Reshaping a nanobody against gluconokinase

The target is gluconokinase from Actinomycetes: MASPIVAMGVSGSGKSTVGAALAQRLRVPFADADDFHPPANIEKMTAGEPLNDDDRYPWLEAIGQWLAERCDSGGVMSCSALKRKYRDQLRRHCPNVEFLHLSGTPEVIAKRQSSRPGHFMPASLLASQFDTLEPLGDDERGLAIDVDQNIDAIIDTYVSQTATRTTEQEF

The starting nanobody, numbered sequentially along its chain, is: QVQLQESGGGLVQPGGSLRLSCAASGSISSINEMGWYRQAPGKQREPVAISTHIGITNYAEPVKGRFTISRDNAQNKVYLQMNSLKPEDTAVYYCWLDDKITGEISWGQGTQVTVSS

Predicted complex (target, then binder):
Amino acid sequence: MASPIVAMGVSGSGKSTVGAALAQRLRVPFADADDFHPPANIEKMTAGEPLNDDDRYPWLEAIGQWLAERCDSGGVMSCSALKRKYRDQLRRHCPNVEFLHLSGTPEVIAKRQSSRPGHFMPASLLASQFDTLEPLGDDERGLAIDVDQNIDAIIDTYVSQTATRTTEQEF
Amino acid sequence: QVQLQESGGGLVQPGGSLRLSCAASGSISSINEMGWYRQAPGKQREPVAISTHIGITNYAEPVKGRFTISRDNAQNKVYLQMNSLKPEDTAVYYCWLDDKITGEISWGQGTQVTVSS
Repeated sequence: MASPIVAMGVSGSGKSTVGAALAQRLRVPFADADDFHPPANIEKMTAGEPLNDDDRYPWLEAIGQWLAERCDSGGVMSCSALKRKYRDQLRRHCPNVEFLHLSGTPEVIAKRQSSRPGHFMPASLLASQFDTLEPLGDDERGLAIDVDQNIDAIIDTYVSQTATRTTEQEF
Repeated sequence: QVQLQESGGGLVQPGGSLRLSCAASGSISSINEMGWYRQAPGKQREPVAISTHIGITNYAEPVKGRFTISRDNAQNKVYLQMNSLKPEDTAVYYCWLDDKITGEISWGQGTQVTVSS
């Protein structure tokens, strides 16, 4: 039995790339939370309007249903999930969900973003995401892994740490 | 391997309009972001506009309100509508994209836009 995983973090932390590679390693499905927005959210974001929590609620419900369907078989979802209450909403659908926080300092994340085309994000936008970020609590299933290393190292660390947890549960 | 082909560049008078097009082909598994950069003579390549696969857009400050990026995910195309063109918009415009899964970045060969009276 494998729990689904949410690869979380700020923009530029590598959620989709690491999440897809992790899903491939674990031989489970991968999905991107951005694909789950209802049309109203797409219209709002296309117009440059920020989403509020009323907009996020149906979006997080759709992601939660995806997790619930895979609560015993596993899967990896790429989702920013920056606030505890968003993670709580997902957890209501699948209590066993694990959060992989792709964590880095603002300096490391900013450097990663500046080296890619298409990112001309002002420093204030990245700072806003860090201000929004609520790190995983001690009572939340998951772990934070430093992004300032290659993808294989991140995945090896996650698999190693979860294999230890799985072994303890089976004994 | 992804291939990008730009078209629609040319010579236009100040205040005029052009529409650039870029088509992606080849090993396209999951295109994430598509967009446009430009490089004026003697200057560094700079961002212009980006569109995510769900239609979220961002623009560089000099082009906001004048340029519009749009995207056809079914045909793997991205467009740049350039209105109210100024001489300082003269540059080679490059299409680019990244792959959501591999993170690989692909660039087109560029198309020349010249704004002059």

All structures and outcomes here come from computed predictions of the interface, not from measurements.

The first variant made two substitutions in the nanobody, Ile54→Arg in CDR2 and Lys100→His in CDR3. Ile54 had packed against the target's Asp34 and Ile42, while Lys100 touched its Asp32 and formed a salt bridge with Asp35. The pair was predicted to impair binding. No reliable pose emerged, so the cause is uncertain, though losing either a hydrophobic contact or a positive charge could have contributed.

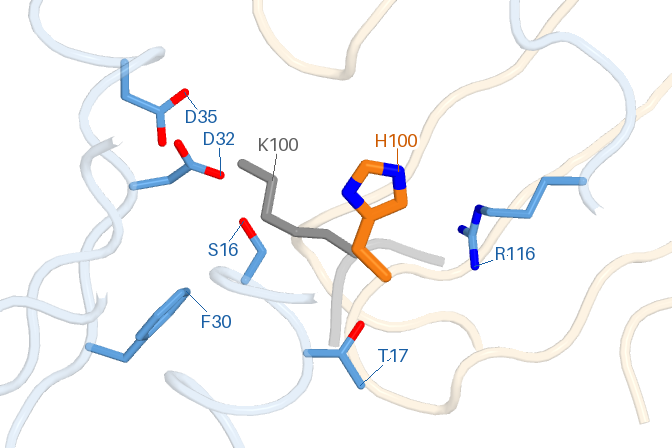
Lys100→His near the target's Asp32, Asp35 and Arg116, with the old side chain in gray, the new one in orange and target residues in blue. In every panel, a dashed line is a polar contact in that particular model; the text goes by what most predictions agree on, which may be fewer bonds.

His53→Lys in CDR2 came with Asp98→Trp in CDR3. His53 had hydrogen-bonded to the target's Asp35, and Asp98 had formed a salt bridge with its Arg116. Predicted binding was essentially unchanged, and the starting design remained the current lead. Lys53 formed a salt bridge with Asp35 while the nanobody's Lys100 lost its own, and Trp98 packed against Arg116. Gains and losses may have cancelled.

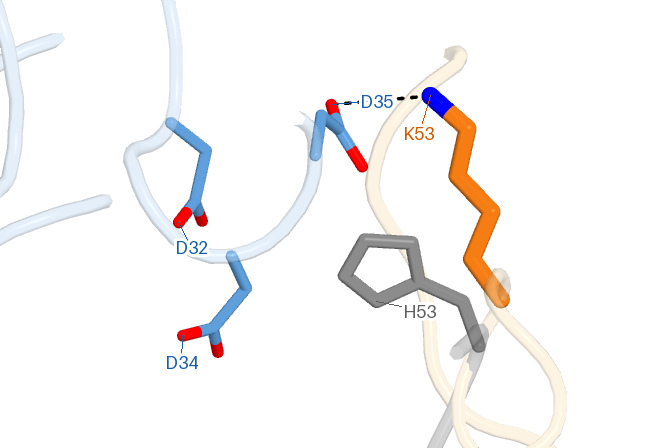
His53→Lys beside the target's Asp32, Asp34 and Asp35.

Next came Gly55→Asp in CDR2 and Ile105→Leu in CDR3. The glycine backbone had hydrogen-bonded to the target's Thr46, and Ile105 lay against its Arg116 and Pro117. This variant scored below the current lead, and its placement was too uncertain to interpret. Glycine permits backbone shapes that other residues resist, so replacing it may have strained the loop.

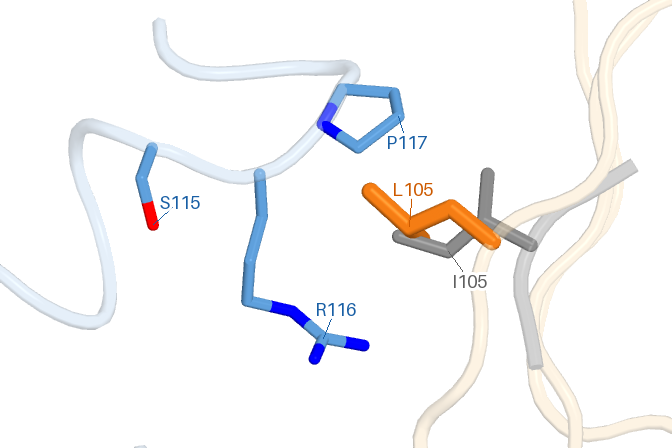
Ile105→Leu beside the target's Ser115, Arg116 and Pro117.

Ser30→Arg in CDR1 and Gly103→Asp in CDR3 added charges where there had been little contact. Ser30 had no consistent partner, and Gly103 only grazed the target's Thr17 and Arg116. Together they were predicted to improve binding, and the variant became the current lead. Arg30 packed against the target's Asp32 and formed a salt bridge with Asp35, which lost its bonds to the nanobody's His53 and Lys100. Asp103 engaged Arg116 through a salt bridge and a backbone hydrogen bond. Each new charge met an opposite one, a plausible reason for the shared gain.

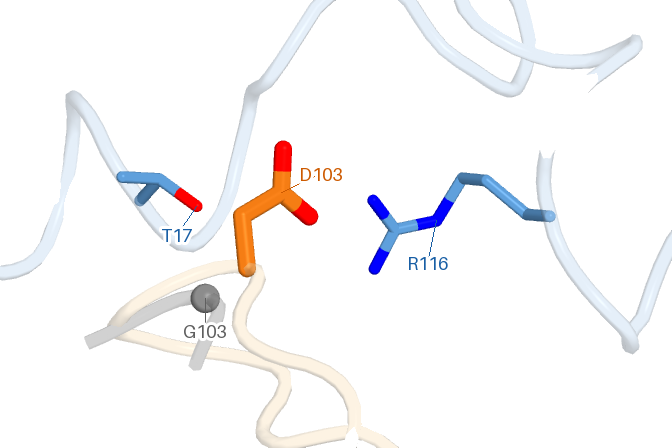
Gly103→Asp with the target's Thr17 and Arg116.

Ile54→Met and Ile105→Tyr followed. In the current lead, Ile54 rested on the target's Met45, and Ile105 on its Arg116 and Pro117. The variant scored about level with the lead and was not kept. Met54 reached Asp34 and Ile42 as well as Met45, whereas Tyr105 held only Pro117. Broader packing at one site may have offset narrower packing at the other.

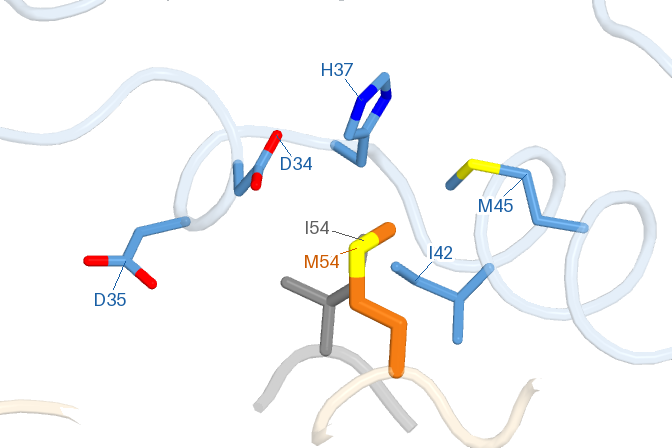
Ile54→Met among the target's Asp34, Ile42 and Met45.

Within CDR3, Trp96→Val was paired with Ile105→Trp. Trp96 had covered the target's Pro117 and Gly118, next to the contacts of Ile105 with Arg116 and Pro117. The combination was predicted to destabilize the complex. Trp105 kept both contacts and added the target's His119, but Val96 had no lasting partner, and the nanobody's Asp103 lost its backbone hydrogen bond to Arg116. Valine was probably too short to replace a broad ring lying against proline and glycine.

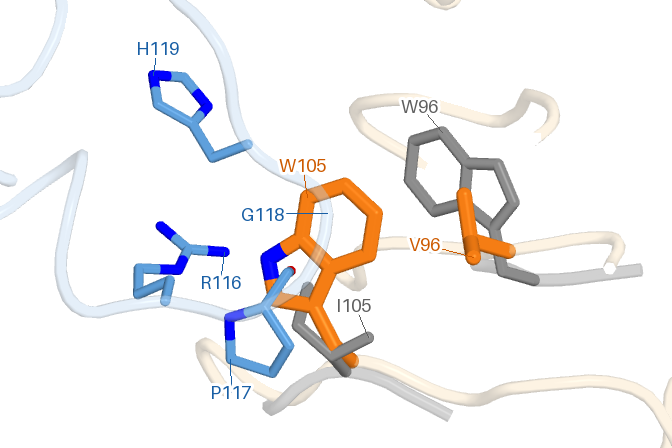
Ile105→Trp and Trp96→Val along the target's loop from Arg116 to His119.

The next variant combined Thr57→Glu, at a CDR2 position without regular target contact, and Asp103→Ser, which removed a salt bridge to the target's Arg116. It was expected neither to help nor to hurt much, so the current lead stood. Glu57 found no partner either. Ser103 kept the backbone hydrogen bond to Arg116 and gained a hydrogen bond to the target's Thr17, suggesting that a small polar residue could make up for the lost charge.

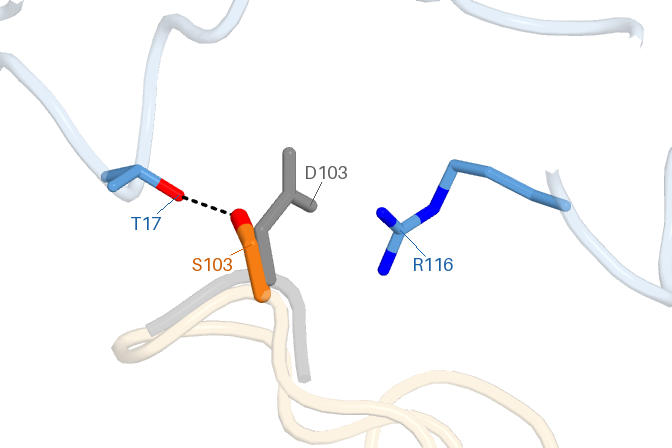
Asp103→Ser with the target's Thr17 and Arg116.

Ile54→Leu and Ile56→Val were two conservative substitutions in CDR2. Ile54 had packed on the target's Met45, while Ile56 only brushed its Met45 and Met121. Predicted binding was improved, and both were carried forward. Leu54 touched Asp34 and Met45 and made a backbone hydrogen bond to the target's Thr46, and Val56 settled against Met121. The loop may have fitted more closely, though neither substitution could be credited alone.

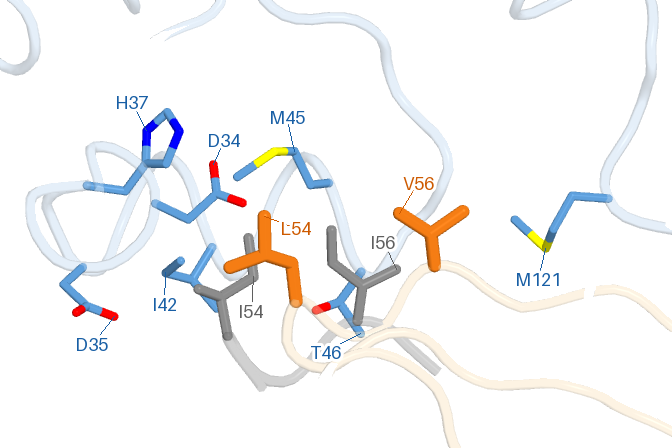
Ile54→Leu and Ile56→Val near the target's Asp34, Met45, Thr46 and Met121.

Tyr59→Trp enlarged a CDR2 residue that had scarcely reached the target's Phe120, and Ile105→Arg replaced the side chain lying on its Arg116 and Pro117. This variant scored far below the current lead. The model could not place it with confidence, but a positive charge so close to Arg116 could have been repelled.

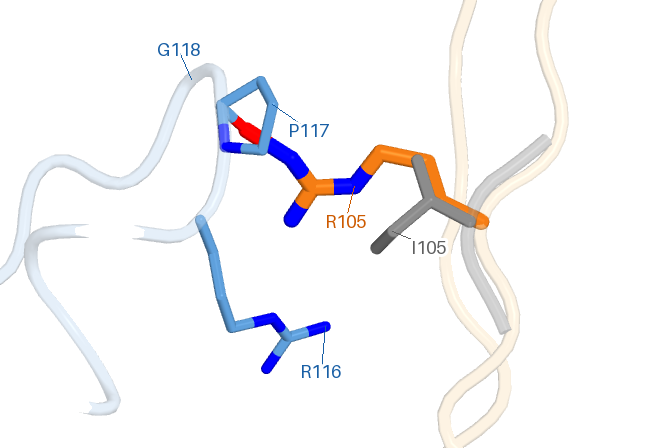
Ile105→Arg beside the target's Arg116, Pro117 and Gly118.

Ile31→Ser in CDR1 was tried with Asn58→Arg in CDR2. Ile31 had no stable contact, whereas Asn58 hydrogen-bonded to the backbone of the target's Phe120 and packed on Phe120 and Pro122. The pair was predicted to stabilize the complex and became the current lead. Ser31 hydrogen-bonded to the target's Asp32, Arg58 lay against Phe120 and Met121, and the nanobody's His53 regained its hydrogen bond to Asp35. A hydroxyl likely suited the acidic patch, while arginine's long side chain offered packing surface.

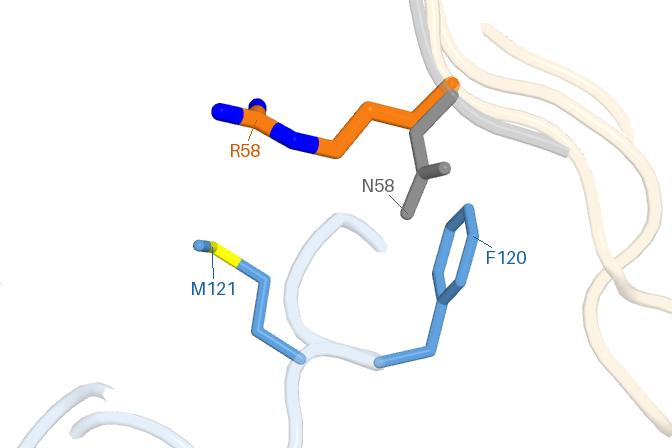
Asn58→Arg near the target's Phe120 and Met121, with the earlier nanobody superimposed on the new pose.

Asp98→Tyr and Asp103→Thr removed both aspartates that formed salt bridges with the target's Arg116. Predicted binding was sharply reduced. Tyr98 packed on Arg116 and Pro117, while Thr103 touched the target's Thr17 and lost the backbone hydrogen bond to Arg116. The nanobody's Glu33 picked up a salt bridge to that arginine, apparently without making up the loss. Each aspartate had been replaced in an earlier variant with little net effect, so losing both together may have been the problem.

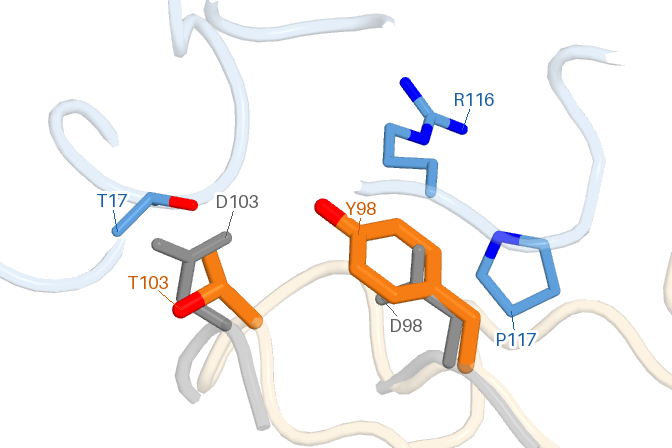
Asp98→Tyr and Asp103→Thr around the target's Thr17, Arg116 and Pro117.

Another variant carried Arg30→Leu and Ile101→Val. Arg30 had formed a salt bridge with the target's Asp35, and Ile101, in CDR3, had nestled against its Ser16, Ala20 and Phe30. These substitutions were expected to hurt considerably. Leu30 still touched Asp35 but could not pair with its charge, and the shorter Val101 only skimmed Thr17 and Ala20. Either loss could explain the drop.

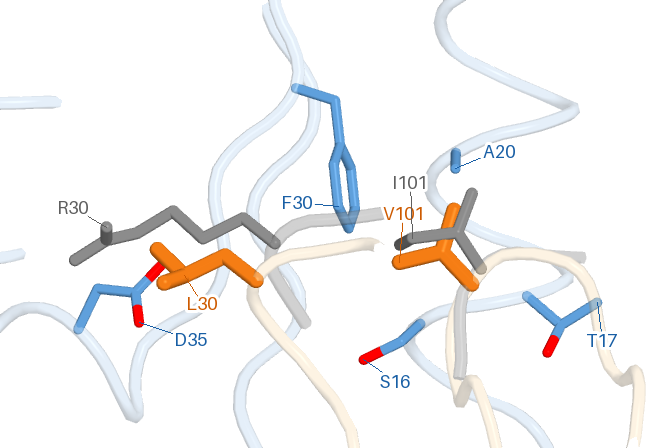
Ile101→Val and Arg30→Leu with the target's Ser16, Ala20, Phe30 and Asp35.

Gly55→Asn was then combined with Asp98→Glu. Gly55 by now made only glancing contact with the target's Thr46, and Asp98 still paired with its Arg116. The variant was predicted to impair binding severely. It gave no dependable pose, leaving no contacts to explain the result. Glutamate preserved the charge, and both replacements of Gly55 had coincided with an uncertain pose, which cast suspicion on losing the glycine without settling the matter.

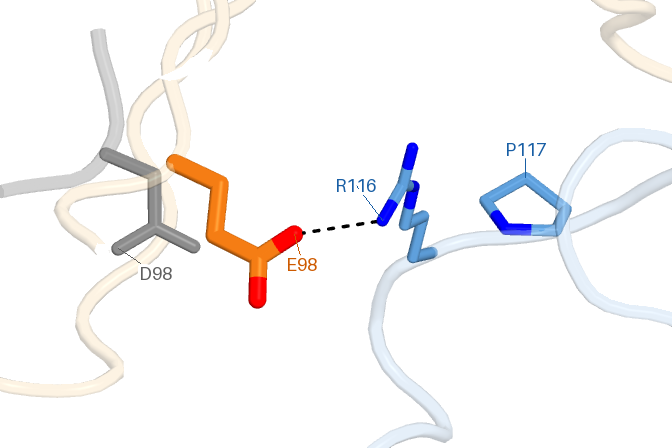
Asp98→Glu beside the target's Arg116 and Pro117.

Leu54→Ile, made alone, restored the starting residue at a position then packing on the target's Asp34 and Ile42. It scored above the current lead and replaced it. Ile54 touched the same residues, while the nanobody's Lys100 gained a backbone-to-backbone hydrogen bond with the target's Thr17. The local contacts did not explain the gain, but isoleucine was favored in this setting, hinting that Val56 had contributed more than Leu54 earlier.

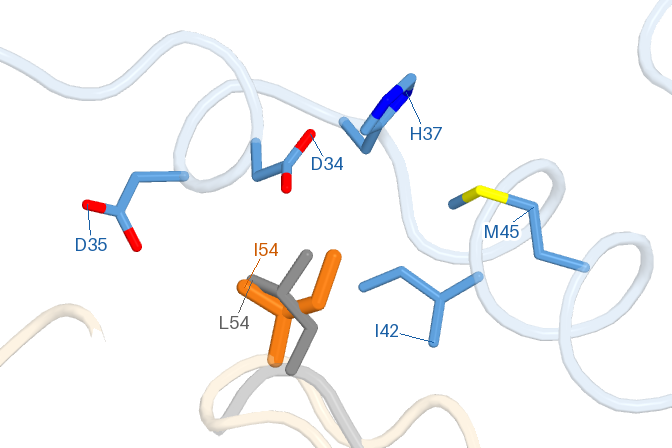
Leu54→Ile among the target's Asp34, Ile42 and Met45.

Arg58→Asp came with Ile101→Ser. In the current lead, Arg58 packed on the target's Phe120 and hydrogen-bonded to its Met45 backbone, while Ile101 lay against Ser16, Ala20 and Phe30. The complex was predicted to be strongly destabilized. Asp58 packed only on the target's Met121, and Ser101 made just faint contacts. Both side chains were probably too short, and serine offered little hydrophobic surface.

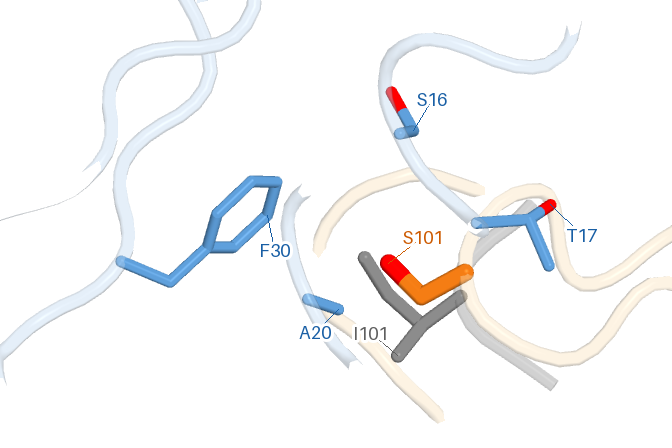
Ile101→Ser facing the target's Ser16, Thr17, Ala20 and Phe30.

Arg58→Gln and Ile101→Phe changed the same positions, which had held the target's Met45 and Phe120 on one side and its Ser16, Ala20 and Phe30 on the other. Predicted binding fell well below that of the current lead. Gln58 kept Phe120 but lost the hydrogen bond to Met45, and Phe101 kept Ala20 and Phe30 but lost Ser16. Reach may have mattered at position 58, and shape as well as hydrophobicity at 101.

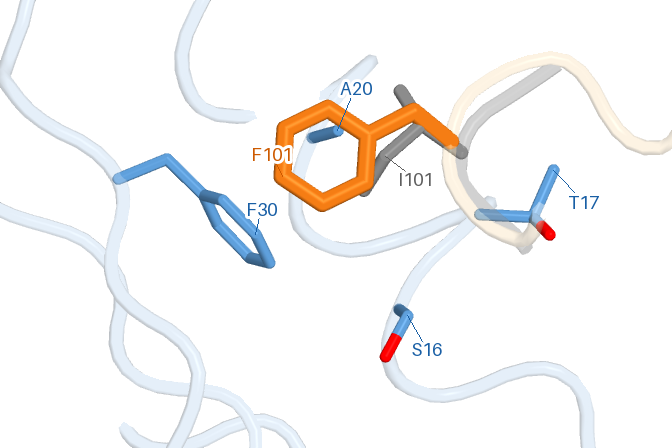
Ile101→Phe facing the target's Ser16, Thr17, Ala20 and Phe30.

Arg58→Tyr was paired with Asp98→Arg, replacing the residue that spanned the target's Met45 and Phe120 and reversing a charge paired with its Arg116. The variant scored far below the current lead. Tyr58 packed on Phe120 without bonding to Met45, and Arg98 only grazed the target's His119. The nanobody's Tyr37 and Trp96 both lost their packing on the target's Pro117, suggesting that repulsion from Arg116 had disturbed the neighboring contacts.

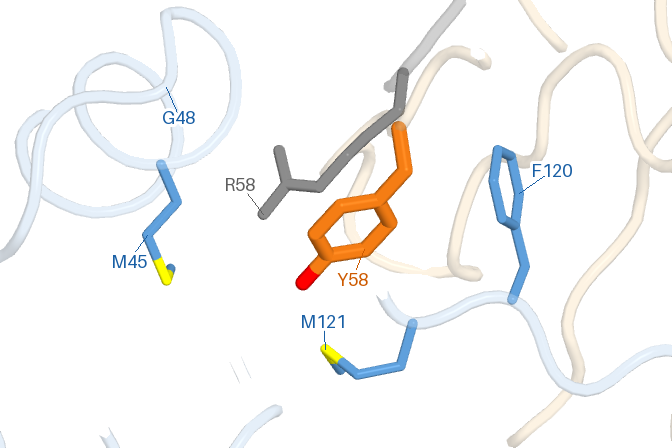
Arg58→Tyr near the target's Met45, Gly48, Phe120 and Met121.

The best design overall was the one produced by Leu54→Ile. It differed from the start by Ser30→Arg, Ile31→Ser, Ile56→Val, Asn58→Arg and Gly103→Asp, scored far above it, and had a confidently predicted interface.

Its sequence is: QVQLQESGGGLVQPGGSLRLSCAASGSISRSNEMGWYRQAPGKQREPVAISTHIGVTRYAEPVKGRFTISRDNAQNKVYLQMNSLKPEDTAVYYCWLDDKITDEISWGQGTQVTVSS

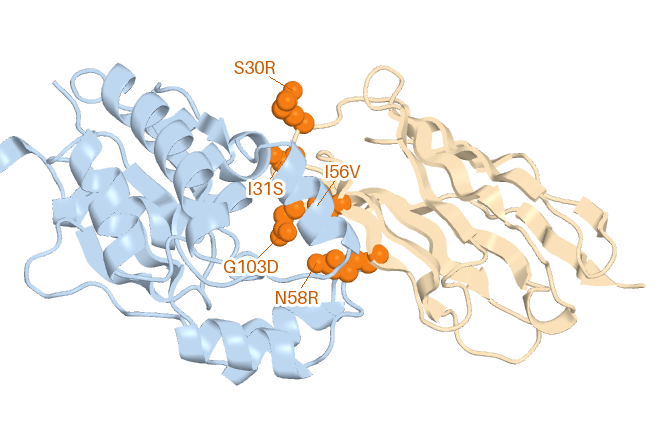
The whole final complex, with the target in pale blue, the nanobody in pale orange and side chains that differ from the start as orange spheres.

The predictions favored a binder that matched two oppositely charged regions of this target. The target's Asp32 and Asp35 suited a positive charge and hydrogen-bond donors, supplied by the nanobody's Arg30, Ser31 and His53. The target's Arg116 suited acidic partners at positions 98 and 103, with at least one aspartate retained.

Elsewhere, the predictions favored well-fitted packing. The nanobody's Trp96, Ile105 and framework residues Tyr37 and Trp107 surrounded the target's Pro117, while its Pro47 and Ile50 met Phe120. Branched hydrophobic residues suited positions 54 and 56, against the target's Ile42 and its neighbors, and isoleucine suited 101, against Ser16, Ala20 and Phe30. At 58, arginine was long enough to pack on Phe120 while bonding to the Met45 backbone.

The predictions argued against arginine at 98 or 105, removing both aspartates, shrinking Trp96, and replacing Arg30, Gly55, Arg58 or Ile101. Those warnings all came from paired substitutions, so the cost of each one alone remains uncertain.